# Fitting a nanobody to a helical face of an MmcQ/YjbR family protein

This site on an MmcQ/YjbR family DNA-binding protein poses a mixed chemical problem. Its helices carry methionine, leucine and isoleucine side chains right beside carboxylates and lysines, so a binder has to cover greasy surface while accommodating charges that are costly to take out of water. The binder here is a nanobody (VHH).

Target sequence: MFRHCNNRKWFALIMDVPKNKLGLQGEEMLKVVDFKCDPILIGTLREEPGFFPAYHMSKDSWITVALDGSVSDDKTKMLLDMSYEATIPKTCKKRY

Starting nanobody: EVQLVESGGGLVQAGGSLRLSCVASGITISNSATAWYRQPPGNERDWVATILGDRTMYADSVKGRFTVSRDNAKNTLYLQMNSLEPEDTATYYCWDNRNKIWGQGTLVTVSS

Co-folded model of the target and the binder:
């Protein structure tokens, strides 16, 4: 669970989710992370392996990403950084 | 004034190449996730490619044919499009993730 310093908005949420709650076969737990994500990008990514409609968060603005190796570390890091950027309060970073 | 301005669109034959530019003003794009999207005629806007720092990612439909890049000195995002197909016909839009702004678009038409 990750929040910004000033506006307390979430930008990432890590959880264990049963596979059948993600539309997969079985009840095995899968470690996933939710990121805030642009709706248009979500539409494209959900068609790729390792991406799912958001679990627990709004499906219109969040995406669920498997942490089982099906999504490259580079993609996961990009999505994390993009979620962080998208949720930064406009005045918070100007400090310093 | 914060603005993204795309250019470089036009008419090109299938198999051809085209390079799009997106010049940013009023913001710095070197430390932001910036992206190309496209909207085919009569269809929804689709994601094409994103660059953030040294990392890039592409929609499966363009992987291997399109390359996104950035020139930080010129504050400009590029999309090199090779092996163009009629299905690539669309208005191409620049997007900045940090500031949540779109450019106005540049039309690419690929004829057979």
């Amino acid at each position: 669970m990750f929040r910004h310093c000033n506006n307390r908005k979430w930008f990432a949420l890590i959880m264990d989710v049963p596979k059948n709650k993600l539309g997969l076969q079985g009840e095995e737990m899968l470690k996933v992370v939710d990121f805030k994500c642009d709706p248009i990008l979500i539409g494209t990514l959900r068609e790729e392996p390792g991406f799912f409609p958001a679990y627990h968060m709004s499906k219109d603005s969040w995406i669920t990403v498997a942490l089982d190796g099906s999504v490259s570390d580079d993609k996961t890091k990009m999505l994390l950084d993009m979620s962080y950027e998208a949720t930064i309060p406009k005045t918070c970073k100007k400090r310093y | 004034e914060v603005q993204l301005v795309e250019s470089g669109g036009g008419l090109v034959q299938a198999g051809g190449s085209l390079r799009l530019s997106c010049v940013a003003s009023g913001i710095t794009i070197s430390n932001s996730a910036t992206a190309w999207y496209r909207q085919p005629p009569g269809n929804e806007r689709d994601w094409v490619a994103t660059i953030l720092g040294d990392r890039t990612m592409y929609a499966d439909s363009v992987k291997g044919r399109f390359t996104v890049s950035r020139d930080n000195a010129k504050n400009t995002l590029y999309l090199q499009m090779n092996s163009l197909e009629p299905e690539d016909t669309a208005t191409y839009y620049c997007w900045d993730n940090r500031n949540k702004i779109w450019g106005q678009g540049t039309l690419v038409t690929v004829s057979s």

The structures are models and the outcomes are computed interface scores, with no experiment behind either. Residues are numbered sequentially along each chain, not by an antibody scheme.

At the start, nanobody framework residues Y37, R45, W47 and W102 cover target I40, L41 and T44. CDR2 lies along the target helix from D74 to M82, while CDR1 and CDR3 meet target M82 and E85. All mutations are in the nanobody, and each mutant is compared with its parent, the best design so far.

## M57I + N97Q

M57 in CDR2 rests against target K75, M78 and M82, and N97 in CDR3 hydrogen-bonds to target E85 and the backbone of M82. The double mutant scores far below the parent. It has no reliable placement on the target, so there are no new contacts to read, and the loss cannot be assigned to either mutation.

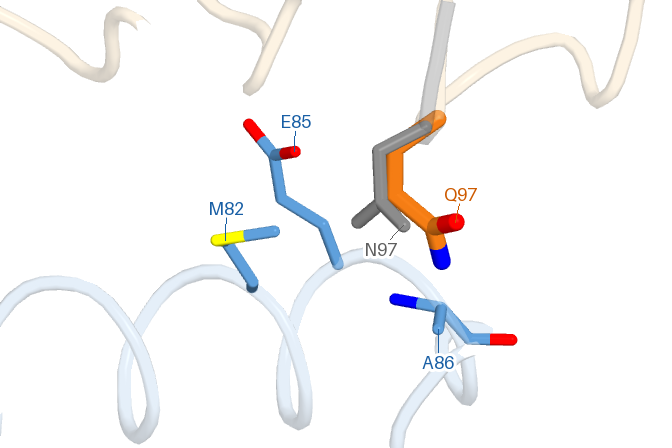
N97Q, overlaid on the parent's pose, with the old side chain in gray, the new one in orange and target M82, E85 and A86 in blue. In every panel, a dashed line is a polar contact in that particular model; the text counts only contacts that most of the models share.

## A33Q

A33 in CDR1 touches target M82, and its backbone hydrogen-bonds to target E85. With glutamine here, predicted binding is reduced. The model settles on no convincing pose, but a plausible reading is that a long side chain fits poorly where the backbone comes so close to the helix.

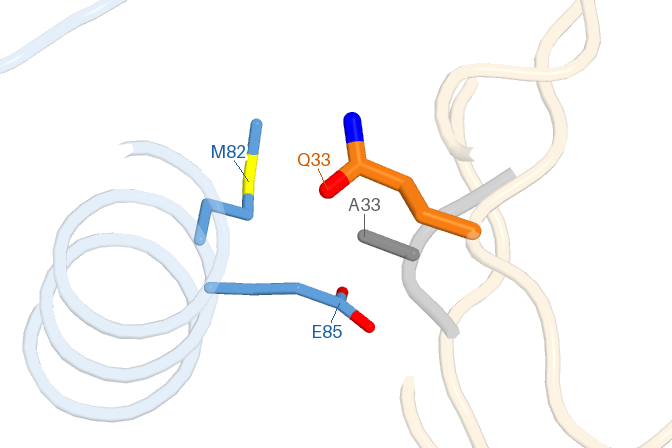
A33Q with target M82 and E85.

## L52K + K100Q

L52 in CDR2 lies against target M78 and D81, while K100 in CDR3 only grazes target A86. Predicted binding is improved, and this mutant becomes the parent.

K52 keeps both of leucine's contacts and adds a salt bridge to target E85. Nanobody R98 gives up its own bridge to E85, and N97 gains packing against target M82. Lysine probably suits this spot because its methylenes can cover methionine while its amine reaches a carboxylate, though K100Q may also contribute.

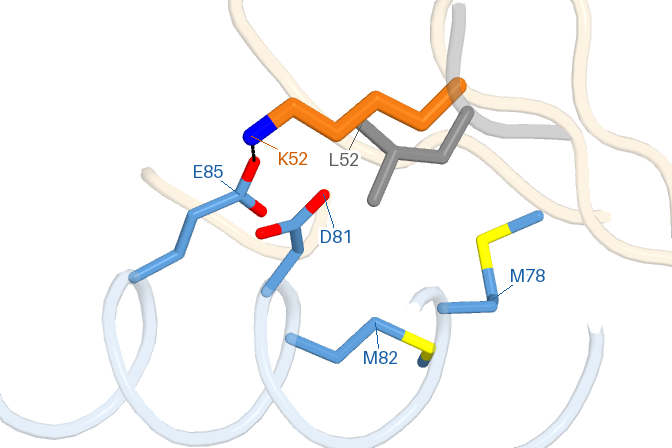
L52K with target M78, D81, M82 and E85.

## R55Y

R55 in CDR2 lies across target D74, K77 and M78, forming a salt bridge with D74 but sitting near the positive charge of K77. The tyrosine mutant scores below the parent. Y55 still touches D74 and M78, but the salt bridge and the K77 contact are gone. Pairing with the aspartate appears to be worth more than relief from the neighbouring lysine.

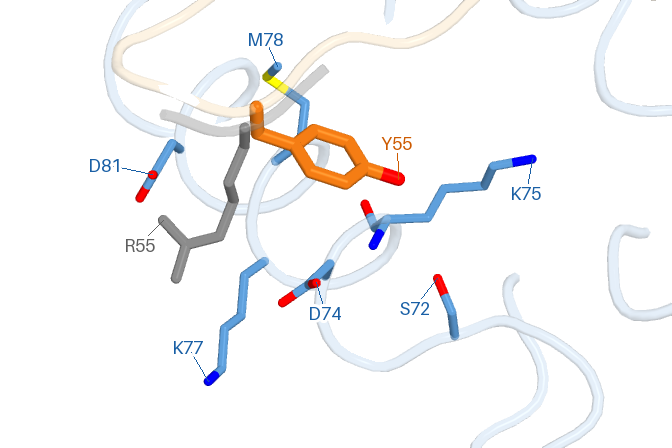
R55Y with target residues including D74, K77, M78 and D81.

## N31A + R98K

N31 in CDR1 makes only glancing contact with target E85, and R98 in CDR3 leans on the same glutamate. Predicted binding is essentially unchanged, and the parent is kept. Both A31 and K98 merely skim E85, which suggests that neither the amide nor the arginine's closer packing contributes much in this parent.

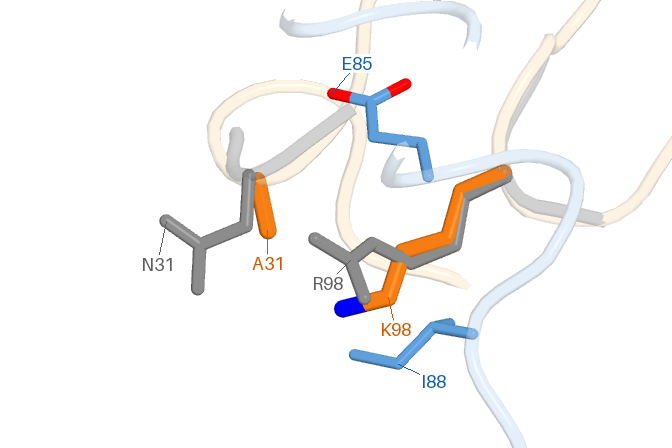
N31A and R98K with target E85 and I88.

## I51M + M57I

Both positions are in CDR2: I51 hardly reaches target M78, while M57 now sits against target K75 and M78. This mutant scores above the parent and replaces it.

M51 remains marginal, and I57 touches target D74 as well as K75 and M78. Nanobody W47 gains a backbone hydrogen bond to target T44 and packing on target L45, and nanobody Y58 gains a backbone hydrogen bond to target K75. In exchange, A33 loses its packing on target M82, and Y37 its hydrogen bond to target D38.

The shorter, branched isoleucine may let the neighbouring backbone settle closer, although I51M could share the credit. The earlier failure of M57I + N97Q thus seems to depend on the partner mutation or the background.

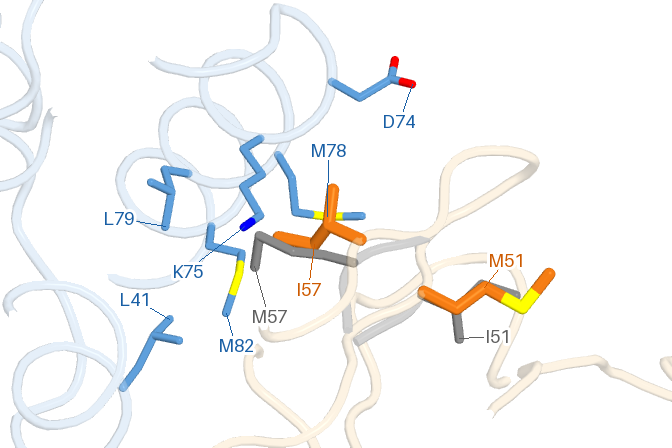
I51M and M57I with target L41, D74, K75, M78, L79 and M82.

## K52L

This mutation restores the starting leucine in place of K52, which in the current model lies against target M78 and D81. Predicted binding is sharply reduced. Leucine touches the same residues, so the contacts do not explain the drop. The single change does show that lysine matters, probably through attraction to target D81 and E85 even when a given model shows no salt bridge.

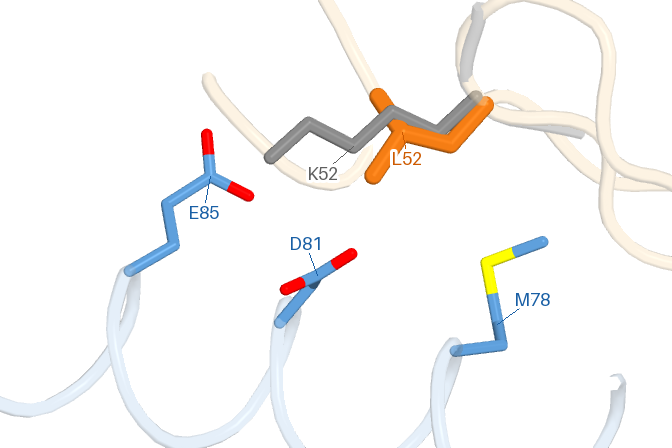
K52L with target M78, D81 and E85.

## S32K + M51F

S32 in CDR1 just brushes target E85, as M51 does target M78. The mutant scores below the parent. Both new side chains remain peripheral, but nanobody N97 loses its packing on target M82 and its hydrogen bond to E85. The effect looks indirect, with one or both larger residues perhaps shifting the loops.

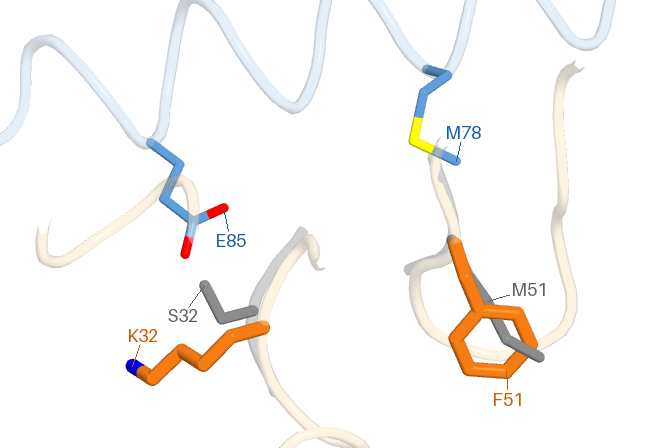
S32K and M51F with target M78 and E85.

## A33R + T50V

A33 makes a backbone hydrogen bond to target E85, and T50 in CDR2 nestles against target M78 and M82. Together the mutations greatly reduce predicted binding, and no trustworthy pose emerges. Crowding by arginine would agree with A33Q, but valine also removes the threonine hydroxyl, and the two effects cannot be separated.

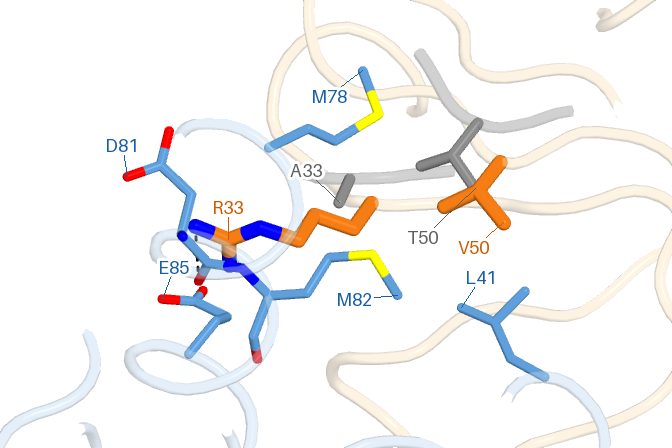
A33R and T50V with target L41, M78, D81, M82 and E85.

## I57M + Q100E

I57 contacts target D74, K75 and M78, whereas Q100 scarcely meets target A86. This pair scores far below the parent.

M57 trades target D74 for L79, and E100 stays at the fringe. The backbone hydrogen bonds of nanobody W47 and Y58 disappear, as does a salt bridge from nanobody D60 to target K75. Nanobody Y37 regains its bond to target D38, but nanobody K63 now brings a like charge near K75. This reverses much of what came with I51M + M57I and points to position 57, though the added negative charge at 100 may also cost something.

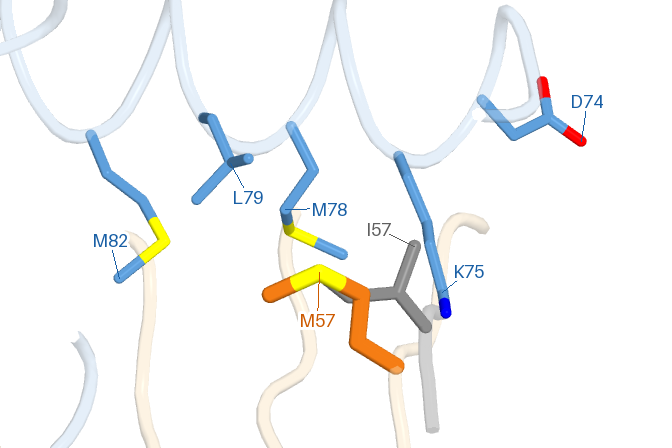
I57M with target D74, K75, M78, L79 and M82.

## I57F + N99Q

An aromatic ring replaces I57 against target D74, K75 and M78, and glutamine replaces N99, a CDR3 residue in faint contact with target K90. Predicted binding is strongly reduced. The model cannot place this mutant with confidence. Phenylalanine may be too bulky for such a close approach, but N99Q is not tested alone.

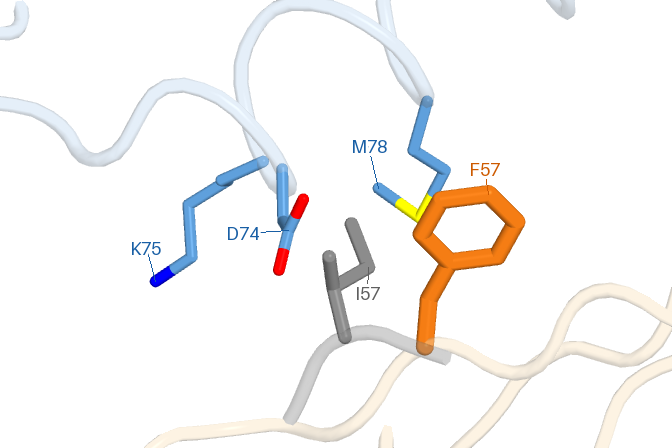
I57F with target D74, K75 and M78.

## T50I

T50 sits against both target methionines, M78 and M82. Isoleucine here scores below the parent. It keeps those contacts and adds target L41, so the contacts alone do not account for the loss. The space may favor a smaller residue, or the hydroxyl may have a role of its own; either way, more hydrophobic contact is not automatically better.

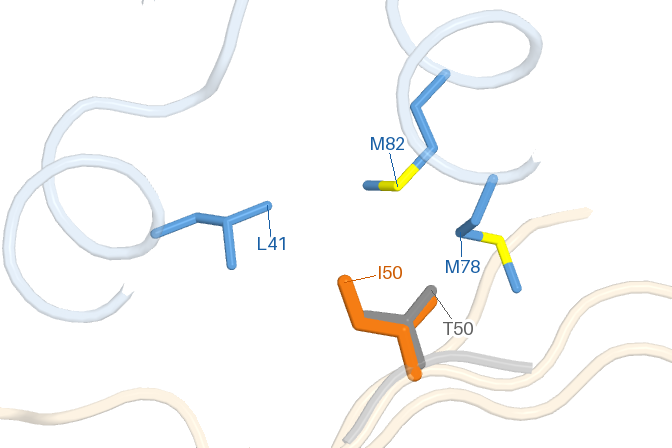
T50I with target L41, M78 and M82.

## I57F + N97Y

I57 lies on target D74, K75 and M78, while N97 touches target M82 and hydrogen-bonds to its backbone and to target E85. With aromatics at both positions, the mutant falls far below the parent and has no dependable pose. Both mutants carrying F57 fare badly, which casts suspicion on that ring, although tyrosine could also crowd the helix.

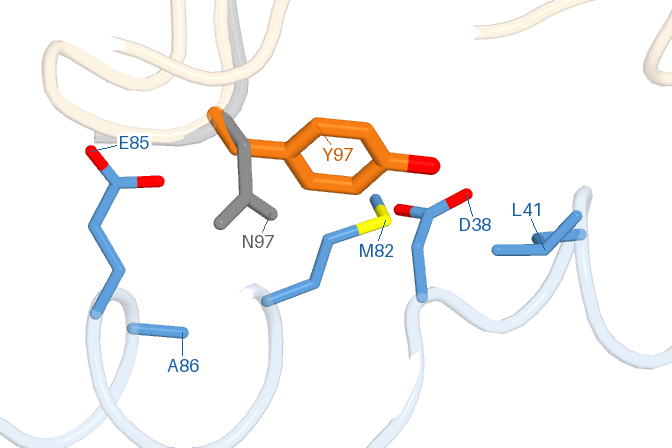
N97Y, overlaid on the parent's pose, with target D38, L41, M82, E85 and A86.

## R55T

In this parent, R55 contacts target D74, K77 and M78 and forms salt bridges with target D74 and D81. Threonine reduces predicted binding. Like tyrosine, it retains contact with D74 and M78 but cannot pair with a charge. Since a small residue and a large one both lose ground, the missing positive charge is the likely common cause.

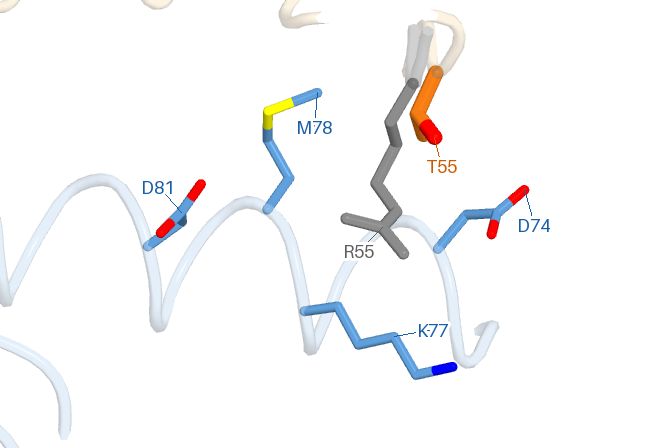
R55T with target D74, K77, M78 and D81.

## N97M

N97 packs against target M82 and hydrogen-bonds to target E85 and the M82 backbone. With methionine in its place, predicted binding is improved, and the mutant is carried forward as the parent.

M97 gives up the hydrogen bonds and lies across target M82, E85 and A86. The amide's bonds may have offered little net gain over bonds to water, whereas a flexible nonpolar chain can cover methionine, alanine and the glutamate's methylenes.

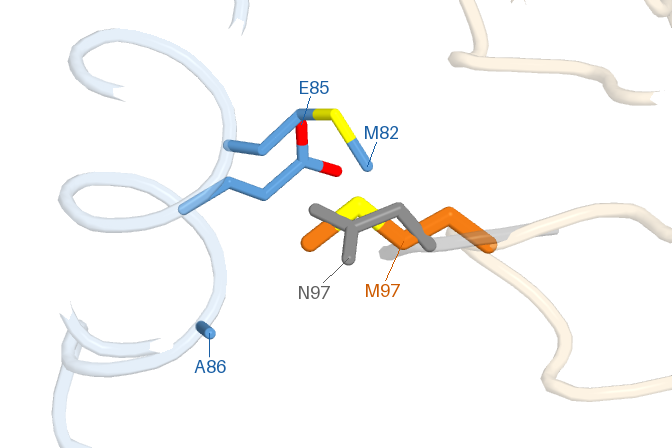
N97M with target M82, E85 and A86.

## T50L + K52L

T50 touches target M78 and M82, and K52 rests on target M78 and D81, with salt bridges to D81 and E85. The double leucine mutant scores far below the parent. The nanobody adopts a different pose, with L50 on target L80 and L52 on target I14. Enlarging residue 50 and removing the lysine are each unfavorable in earlier mutants, and together they plausibly undermine the original binding mode.

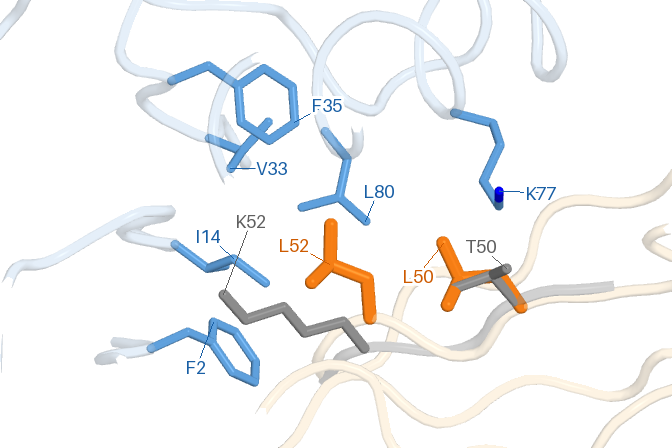
T50L and K52L, with the parent overlaid on the new pose, beside target F2, I14, V33, F35, K77 and L80.

## I57T + Y58W

I57 packs against target D74, K75 and M78, and its CDR2 neighbour Y58 makes a backbone hydrogen bond to K75. Predicted binding is greatly reduced, and the pose becomes uncertain. Threonine keeps the branching of isoleucine but offers less nonpolar surface, while tryptophan may disturb the strand; either could be responsible.

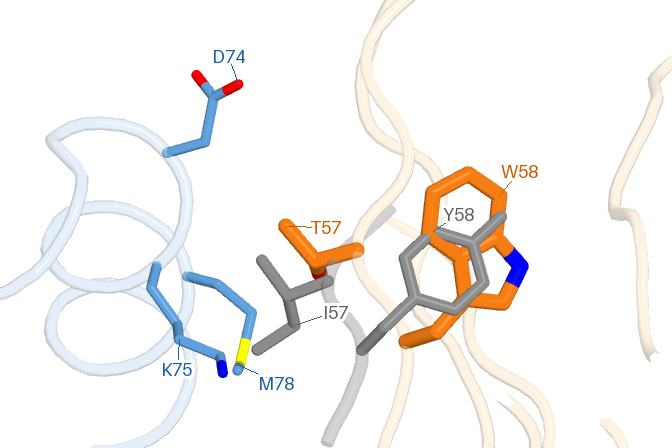
I57T and Y58W with target D74, K75 and M78.

## A33W + M97V

A33 now makes only slight contact with target M82, while M97 covers target M82, E85 and A86. This mutant scores far below the parent.

W33 spreads over target M78, D81, M82 and E85, but V97 has no consistent contact, and nanobody K52 loses its packing on D81 and its salt bridge to E85. The indole seems to take surface that the lysine uses, and valine is probably too short to stand in for methionine.

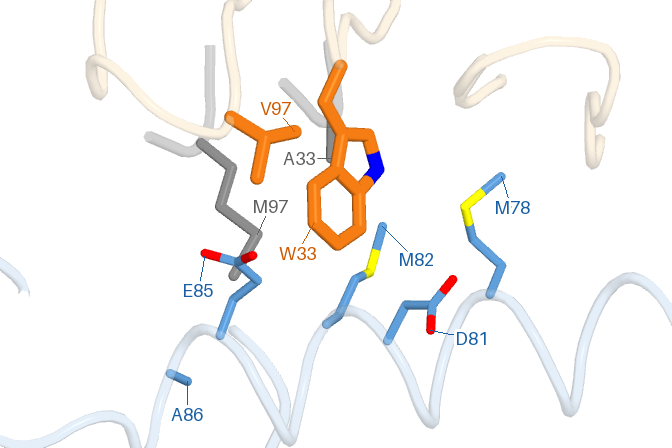
A33W and M97V with target M78, D81, M82, E85 and A86.

## N31G

N31 in CDR1 has no persistent contact with the target in this parent. Glycine leaves predicted binding about the same, and the mutation is not retained. G31 also stays clear of the target, consistent with the neutral result for N31A + R98K.

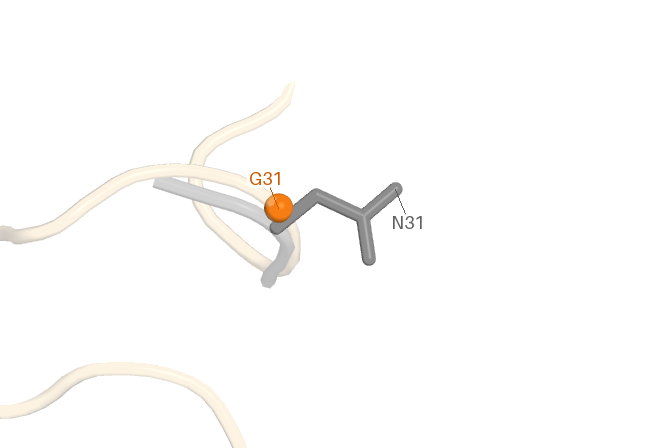
N31G, with no target residue near enough to be drawn.

## The design with I51M + L52K + M57I + N97M + K100Q

The best design of the run carries these five mutations. It scores far above the starting nanobody, and its interface is predicted with confidence.

Final sequence: EVQLVESGGGLVQAGGSLRLSCVASGITISNSATAWYRQPPGNERDWVATMKGDRTIYADSVKGRFTVSRDNAKNTLYLQMNSLEPEDTATYYCWDMRNQIWGQGTLVTVSS

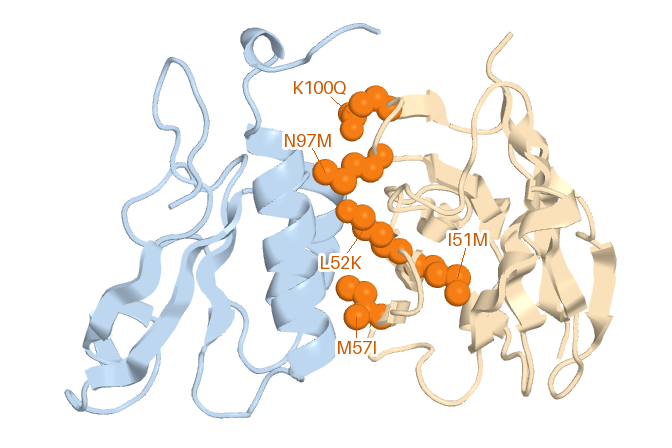
The whole final complex, with the target in pale blue, the nanobody in pale orange and the side chains that differ from the start as orange spheres.

## What this target wants from a binder

The predictions favor close nonpolar packing around target M78 and M82, bordered by long, positively charged side chains that reach the helix's acids. Lysine at nanobody position 52 covers M78 and pairs with target D81 and E85, while arginine at 55 pairs with target D74. At 97, methionine across target M82, E85 and A86 is preferred to a hydrogen-bonding asparagine. Single mutations support all three choices, as well as threonine over isoleucine at 50 and alanine over glutamine at 33.

Isoleucine appears best at 57, where it accompanies backbone hydrogen bonds from nanobody W47 and Y58, though all the evidence comes from double mutants. Nanobody Y37, R45, W47 and W102 cover the second nonpolar patch, around target I40 and L41, and nanobody D60 pairs with target K75, but none of these is varied. Position 31 looks tolerant, lysine seems acceptable at 98, and the separate value of M51 and Q100 is unknown.

The predictions argue against removing the charge at 52 or 55, enlarging 33 or 50, and, less certainly, placing an aromatic ring at 57. On this surface, a larger side chain that touches more of the target can still give a design with weaker predicted binding.